The target is a mycobacterial pyridoxamine 5'-phosphate oxidase N-terminal domain-containing protein.

Target sequence: MHLQRLIDVSRSRDHFDALARVLGRRKFATVATLGKDGRPHATEVIYAMSEPGEPVCFYVTTRTATRKVHNILACPDVAFVVPLARISAPWFPPRAAQFQGTAEIVDGQEEGALRAFNSSWFLRRILSTERRIVSRSGDLCFIRIRPDPVIFTYGVGMSVWKTLRRPKEAAGRIAIPADRLSER

Starting binder sequence: SAFERLLRLFEEILRAASSGNSPKARELLEQFNDQFAENADRISDEEFLRLYPLLRDFWDKFFDQ

Predicted structure:
């Protein structure tokens, strides 16, 4: 059997640790879900990454009566895109990380989600605000997203000038270390 | 104030969305998200309670049907 091309995946722990630090500091992402009609739906979300030393996952706070929750309950396959450029200008290339993964709806008291949302002052305020809203109008839950073992990146680990000079080299693939993957 | 600036930016997002200019609305929303996270320490708990649900409801109603 011949494979036409093998994809170079970095298995460097240092590359993953650098990516994880940036992902742990970002707060916003786009999540794509599949509707029951088979069409993709995308929306912006606030997320919290699991803590270092835990299996990698991404928690999204949401209400139970939303399109993304209904889609995930029907089909758990999702895509997740995190823009990484904090200072962006029209002439600079974007930086991002993205992956496919499996999502599930977990209870609003899920301990892993609570730890993740308590990891920063901003996320704590988001969680406390949602709890105040929900006590007046509905139920709170989390989406737990477990990424596939390889995260795709653009412009990560490169200077802006190197990215502009060598844009075809800007694409990358970083493996999640085995000890940070969810059990199988 | 940071709160007043964020509210005015959100009003611009709503105007762009209601006029059907989705590319403009998405551009302004990215600016809003960054400024919201960067300036959250200058926003009171009551102002946060007013502002955050507007953003969340916008996401749920206009981009996630």
């Amino acid at each position: 059997m011949h494979l036409q091309r093998l994809i170079d995946v970095s298995r460097s722990r240092d590359h993953f640790d650098a990516l994880a630090r940036v992902l742990g500091r970002r707060k916003f992402a786009t999540v794509a879900t599949l509707g029951k009609d088979g069409r993709p739906h995308a929306t912006e979300v606030i997320y919290a990454m699991s803590e270092p030393g835990e299996p990698v996952c991404f928690y999204v706070t949401t209400r139970t009566a939303t399109r993304k929750v209904h889609n995930i309950l029907a089909c758990p396959d999702v895509a997740f895109v995190v823009p990484l450029a904090r200072i962006s200008a029209p002439w600079f290339p974007p930086r991002a990380a993205q992956f496919q993964g499996t999502a599930e709806i977990v209870d609003g008291q899920e301990e892993g989600a609570l730890r993740a949302f308590n990891s920063s002052w901003f996320l704590r305020r988001i969680l406390s605000t949602e709890r105040r809203i929900v006590s007046r109008s509905g139920d709170l839950c989390f989406i737990r997203i477990r990424p596939d073992p390889v995260i795709f990146t653009y412009g990560v680990g490169m200077s802006v000038w190197k990215t502009l000079r060598r844009p075809k080299e800007a694409a990358g693939r970083i493996a999640i270390p085995a000890d940070r993957l969810s059990e199988r | 104030s940071a709160f007043e600036r964020l509210l005015r930016l959100f009003e611009e997002i709503l105007r762009a969305a209601s006029s059907g200019n989705s590319p403009k609305a998405r551009e302004l929303l990215e600016q809003f998200n960054d400024q919201f996270a960067e300036n959250a320490d200058r926003i009171s708990d009551e102002e946060f309670l007013r502002l955050y649900p507007l953003l969340r409801d916008f996401w749920d109603k206009f981009f996630d049907q």

Every structure and outcome here is a computed prediction, and none comes from an assay.

## Candidate 1: N33K

Binder N33, in helix 2, rests against target F28 and hydrogen-bonds to target E44. Does N33K improve predicted binding?

Result: Yes, greatly, and it becomes the working design. K33 keeps the F28 contact and forms a salt bridge with E44, to which binder W59 now hydrogen-bonds. The charge pairing probably outweighs the salt bridges lost elsewhere.

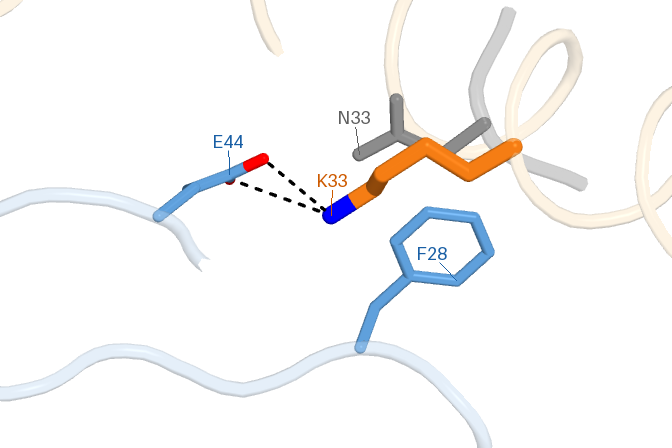
N33K beside target F28 and E44, with the old side chain gray, the new one orange and target residues blue. Each close-up shows one of several predicted models, with close polar atoms joined by dashes; the discussion ignores those that don't recur across predictions.

## Candidate 2: I43L

Binder I43, in a loop, makes a backbone hydrogen bond to target R125. Does I43L undermine the working design's predicted binding?

Result: No, it keeps pace, but is not adopted. Leucine makes the same bond, as expected for a main-chain contact.

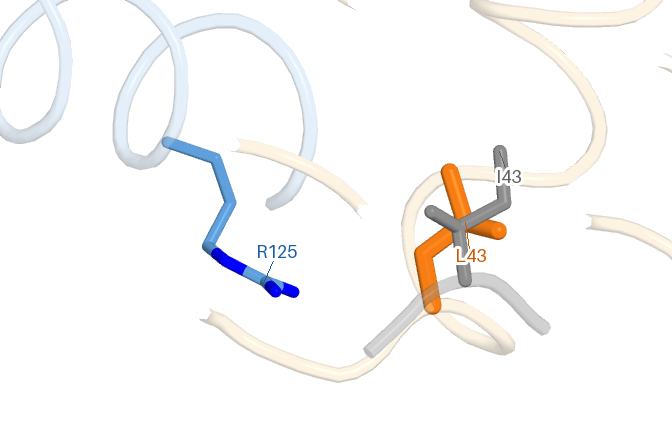
I43L beside target R125.

## Candidate 3: D60S

Binder D60, in helix 3, forms a salt bridge with target R63. Is D60S predicted to make the binder bind better?

Result: No, worse, so D60 stays. Serine finds no lasting partner, and the lost charge pair is the likely cost.

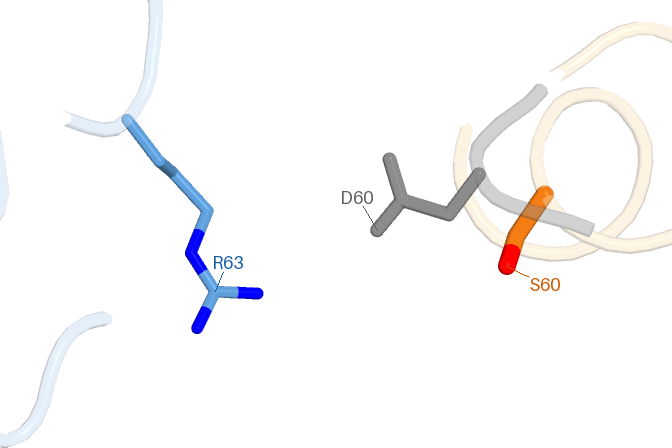
D60S beside target R63.

## Candidate 4: K33L

Binder K33 lies against target F28 and pairs with target E44. Is K33L a predicted improvement?

Result: No, a regression, so K33 stays. Leucine keeps the F28 contact, but both the salt bridge and binder W59's hydrogen bond to E44 disappear. Hydrophobic contact alone seems insufficient here.

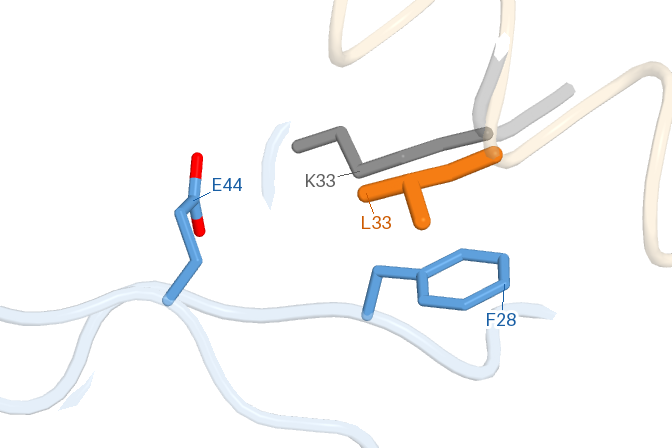
K33L beside target F28 and E44.

## Candidate 5: F36L

Binder F36, in helix 2, sits against target F122. Does F36L undermine predicted binding?

Result: Yes, severely, and it is dropped. Leucine still reaches F122, but binder S44 loses its backbone bond to target R125, and binder Y52 leaves target I46. The phenyl ring may help seat the surrounding interface.

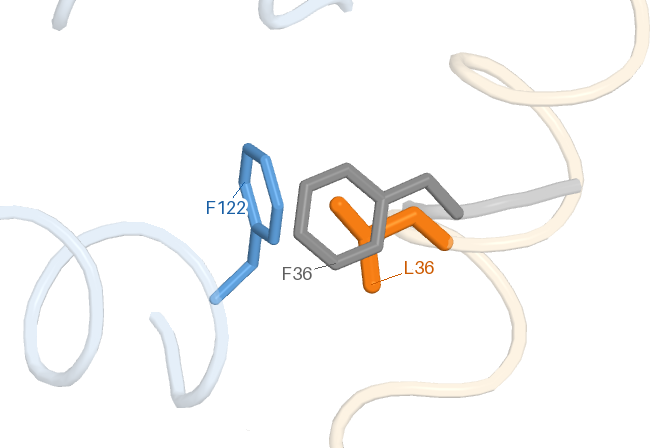
F36L beside target F122.

## Candidate 6: L49I, R56K, D60V

In binder helix 3, L49 touches target T129 and D60 pairs with target R63. Binder R56 contacts target I133, pairs with E130 and presses against the like-charged R63. Do L49I, R56K and D60V together raise predicted binding?

Result: No, it falls, and none is kept. I49 shifts to target R132, K56 keeps the E130 bridge but loses its packing, and V60 has no partner. Losing D60 could contribute, as with D60S, but the effects cannot be separated.

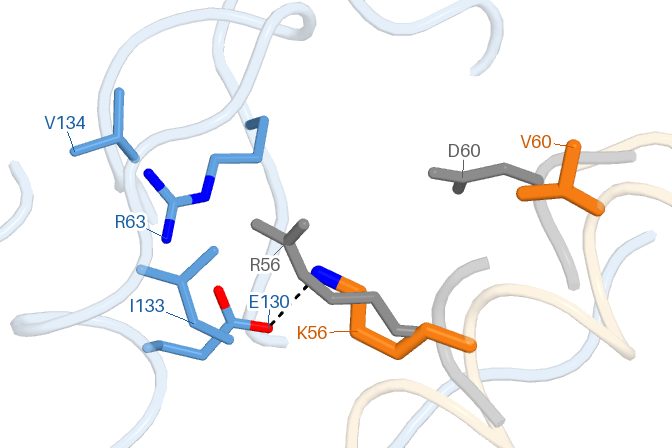
R56K and D60V near target R63, E130, I133 and V134.

## Candidate 7: A40L

Binder A40, in a loop, touches target F122 and bonds through its backbone to target R125. Does A40L improve predicted binding?

Result: No, it is a large regression and is discarded. L40 adds contact with target W121, but binder A37 and F48 both lose F122. Leucine's branched shape may unsettle its neighbors.

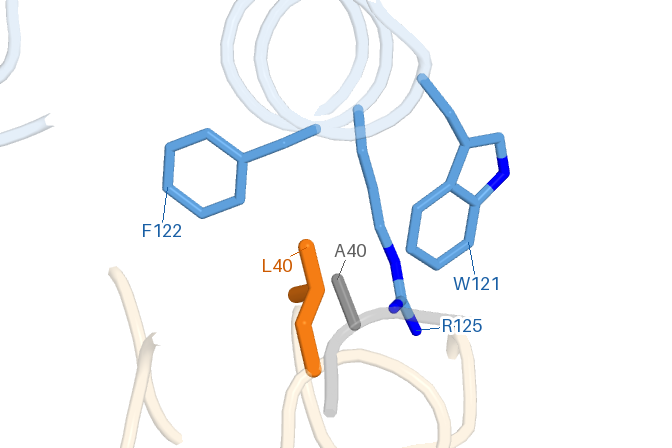
A40L beside target W121, F122 and R125.

## Candidate 8: P53K

Binder P53, in helix 3, only grazes target I133. Does P53K undermine the working design's predicted binding?

Result: No, it builds on it and becomes the working design. K53 and binder L49 both settle against I133, and binder E46 pairs with target R132. Lysine's long chain probably helps, as may removing a helix-distorting proline.

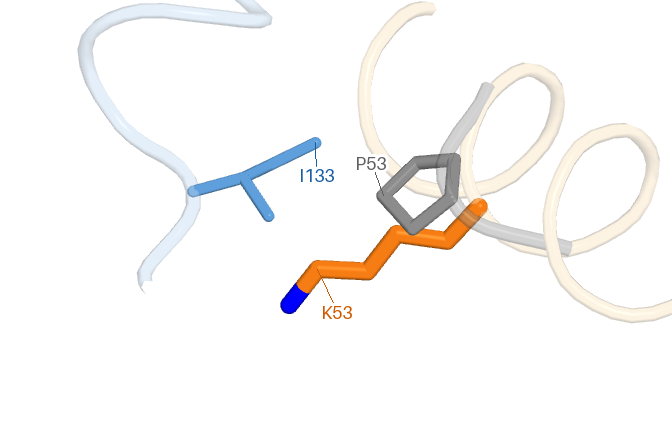
P53K beside target I133.

## Candidate 9: Q65F

Binder Q65, the last residue, brushes target R67. Is Q65F predicted to bind better?

Result: No, worse, so Q65 stays. F65 lies against target T66 and R67, and the added contacts do not explain the decline.

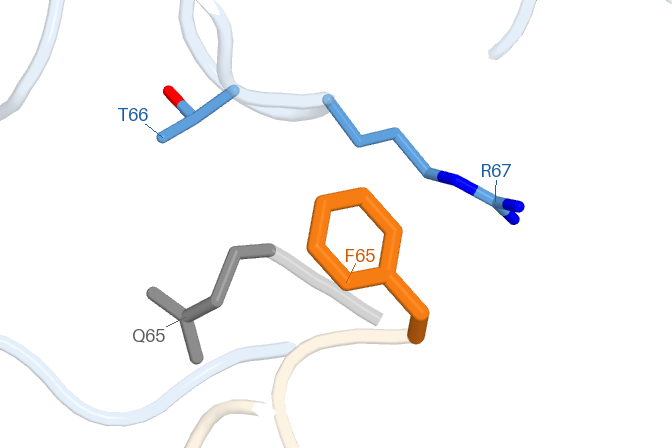
Q65F beside target T66 and R67, with the old binder laid onto the new pose.

## Candidate 10: Q65H

Binder Q65 again starts with only a faint contact to target R67. Is Q65H a predicted improvement?

Result: No, it is neither better nor worse, and is set aside. H65 hydrogen-bonds to target K68 and the backbone of target E44. Such bonds may merely replace bonds to water.

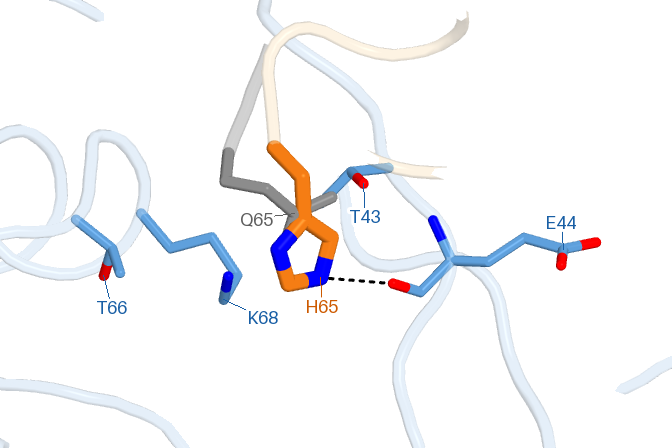
Q65H near target T43, E44, T66 and K68.

## Candidate 11: Q31M, F48Q, Q65A

Binder Q31, in helix 2, has no regular partner, and Q65 skims target R67. Binder F48, in helix 3, nestles among target F122, R125, I126 and T129. Do Q31M, F48Q and Q65A undermine predicted binding?

Result: Yes, severely, and all are dropped. The binder cannot be placed reliably, so its new contacts are unknown. Losing F48's hydrophobic ring is the likeliest cause, though that replacement is not tested alone.

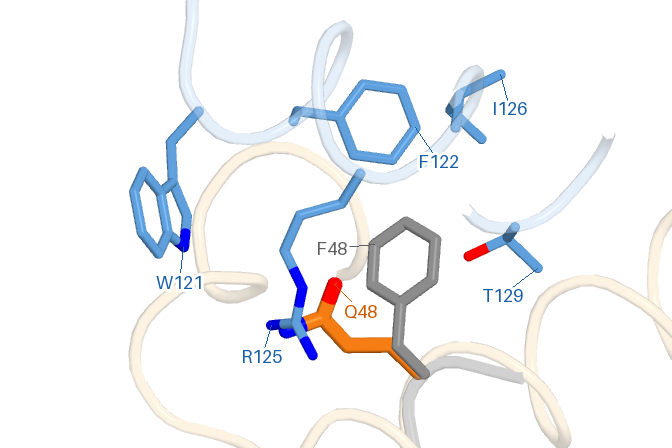
F48Q near target W121, F122, R125, I126 and T129, with the variant laid onto the earlier design's pose.

## Candidate 12: Q31R

Binder Q31 makes no sustained contact with the target. Does Q31R raise predicted binding?

Result: No, it stays about the same, and Q31 remains. Arginine finds no partner either, suggesting this position contributes little.

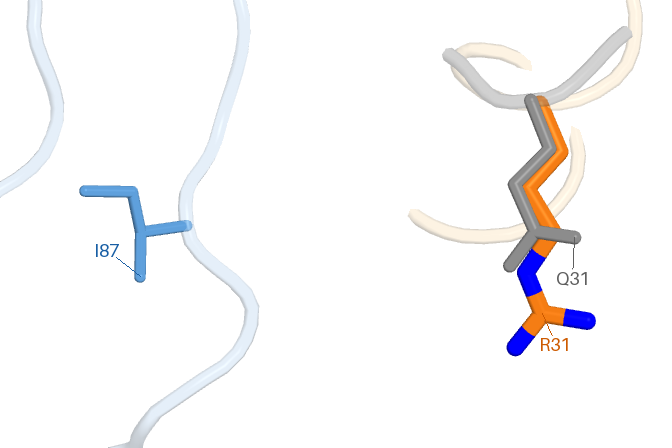
Q31R near target I87.

## Candidate 13: L49Q

Binder L49 rests on target T129 and I133. Does L49Q improve predicted binding?

Result: No, it comes out level, and L49 remains. Q49 keeps T129 but loses I133, and binder E46 loses its bridge to target R132. These contacts appear dispensable here.

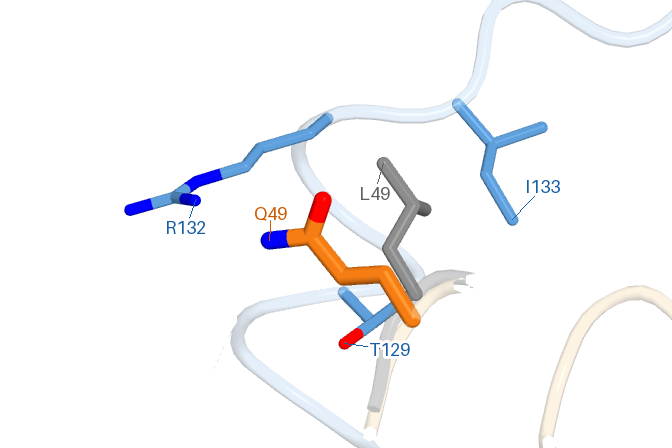
L49Q near target T129, R132 and I133.

## Candidate 14: W59R

Binder W59, in helix 3, covers target F28, E44 and I46 and hydrogen-bonds to E44. Does W59R undermine predicted binding?

Result: Yes, so W59 stays. Arginine forms a salt bridge with E44 and bonds to its backbone, but gives up F28 and I46. Charge apparently cannot replace the broad ring on these strands.

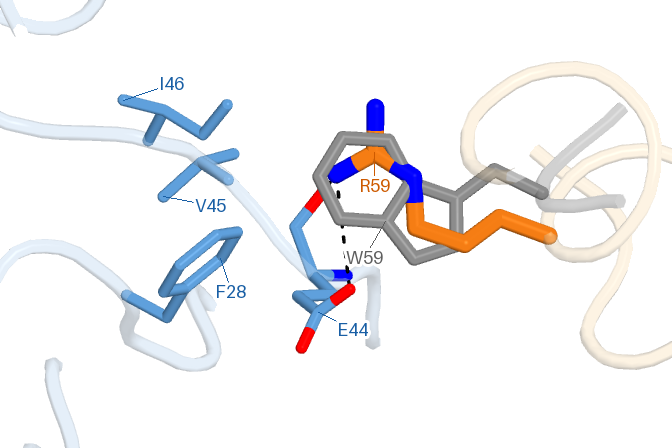
W59R beside target F28, E44, V45 and I46.

## Candidate 15: F36M, A40W, D64N

Binder F36 and A40 both touch target F122, and A40's backbone bonds to target R125. Binder D64, near the chain's end, pairs with target R67. Are F36M, A40W and D64N predicted to strengthen binding?

Result: No, they weaken it and are dropped. M36 hardly reaches F122, W40 adds target W121, and N64 trades its salt bridge for a hydrogen bond to target T43. F36L makes the loss of F36 a suspect, but no cause is isolated.

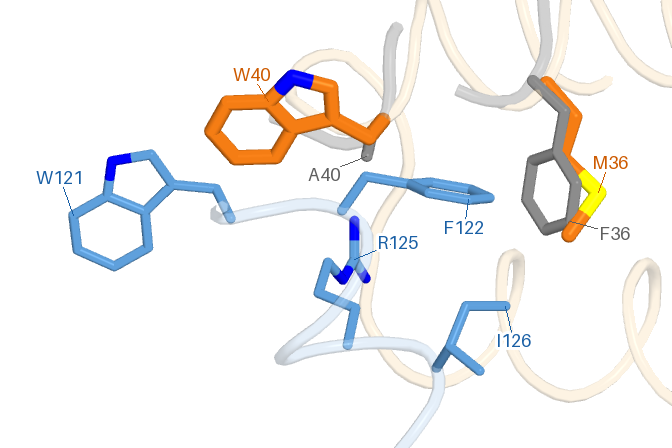
A40W and F36M near target W121, F122, R125 and I126.

## Candidate 16: E27D

Binder E27, in helix 2, lightly touches target S88. Is E27D a predicted improvement?

Result: No, it is about even, and E27 remains. D27 pairs with R86 in a target loop, where a bridge may be too exposed to matter.

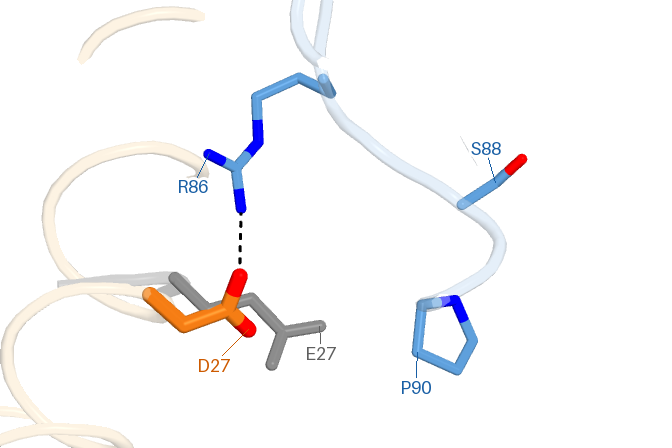
E27D near target R86, S88 and P90.

## Candidate 17: A40F, R56L, Q65H

Binder A40 contacts target F122 and R125, while Q65 grazes target R67. Binder R56 touches target I133 and pairs with E130, close to the like-charged R63. Do A40F, R56L and Q65H undermine predicted binding?

Result: No, they build on it, and all enter the working design. F40 spreads over target W121, F122 and R125. L56 makes little contact, shedding both the bridge and the repulsion. H65 touches target T43 and bonds to K68 and the E44 backbone. Since Q65H alone is neutral, the gain may come from the flat ring, the relieved repulsion or the combination.

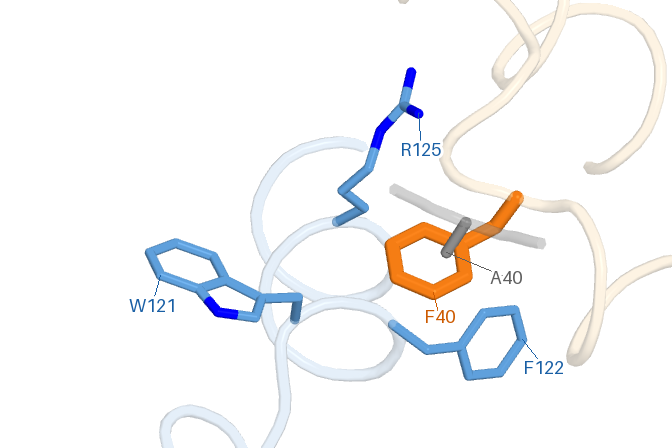
A40F beside target W121, F122 and R125.

## Candidate 18: F36Y, L49M, L56Y

Binder F36 meets target F122, L49 meets target T129 and I133, and L56 skims target R63, E130 and I133. Do F36Y, L49M and L56Y raise predicted binding?

Result: No, it falls sharply, and none is kept. Y36 retains F122, M49 exchanges I133 for target R132, and Y56 has no lasting partner. These modest shifts do not explain so large a drop.

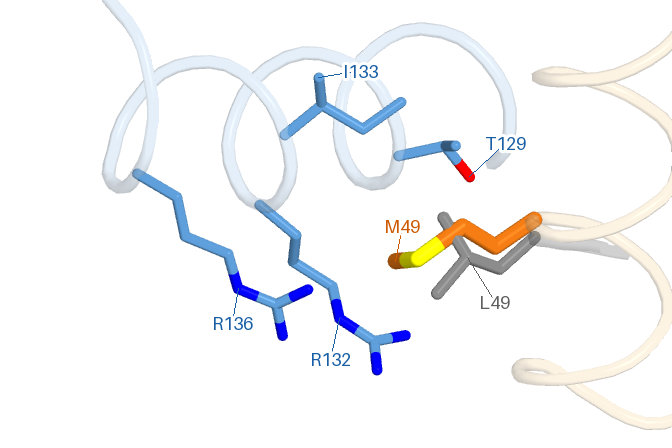
L49M near target T129, R132, I133 and R136.

## What this target wants

Candidate 17 is the best design, carrying N33K, A40F, P53K, R56L and Q65H. It is predicted to bind far better than the start, with a confidently modelled interface.

Final binder sequence: SAFERLLRLFEEILRAASSGNSPKARELLEQFKDQFAENFDRISDEEFLRLYKLLLDFWDKFFDH

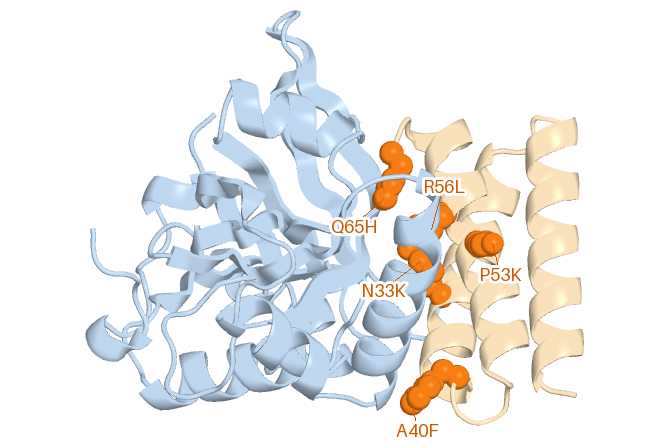
The final complex, with the target pale blue, the binder pale orange and side chains that differ from the start as orange spheres.

On the target's helices, the predictions favor phenylalanine at binder positions 36 and 48 against target F122, and probably at 40, though F40 is only tested in combination. The binder's loop holds target R125 through its backbone, aided by binder D45. Further along, binder Y52 hydrogen-bonds to target E130, and lysine is preferred to proline at binder position 53, against target I133.

On the target's strands, they favor lysine at binder position 33 for target E44, tryptophan at 59 over target F28 and I46, and aspartate at 60 for target R63.

They disfavor leucine at binder positions 33, 36 and 40, arginine at 59, phenylalanine at 65 and loss of the charge at 60. Single replacements tried at binder positions 27, 31, 43 and 49 make little predicted difference.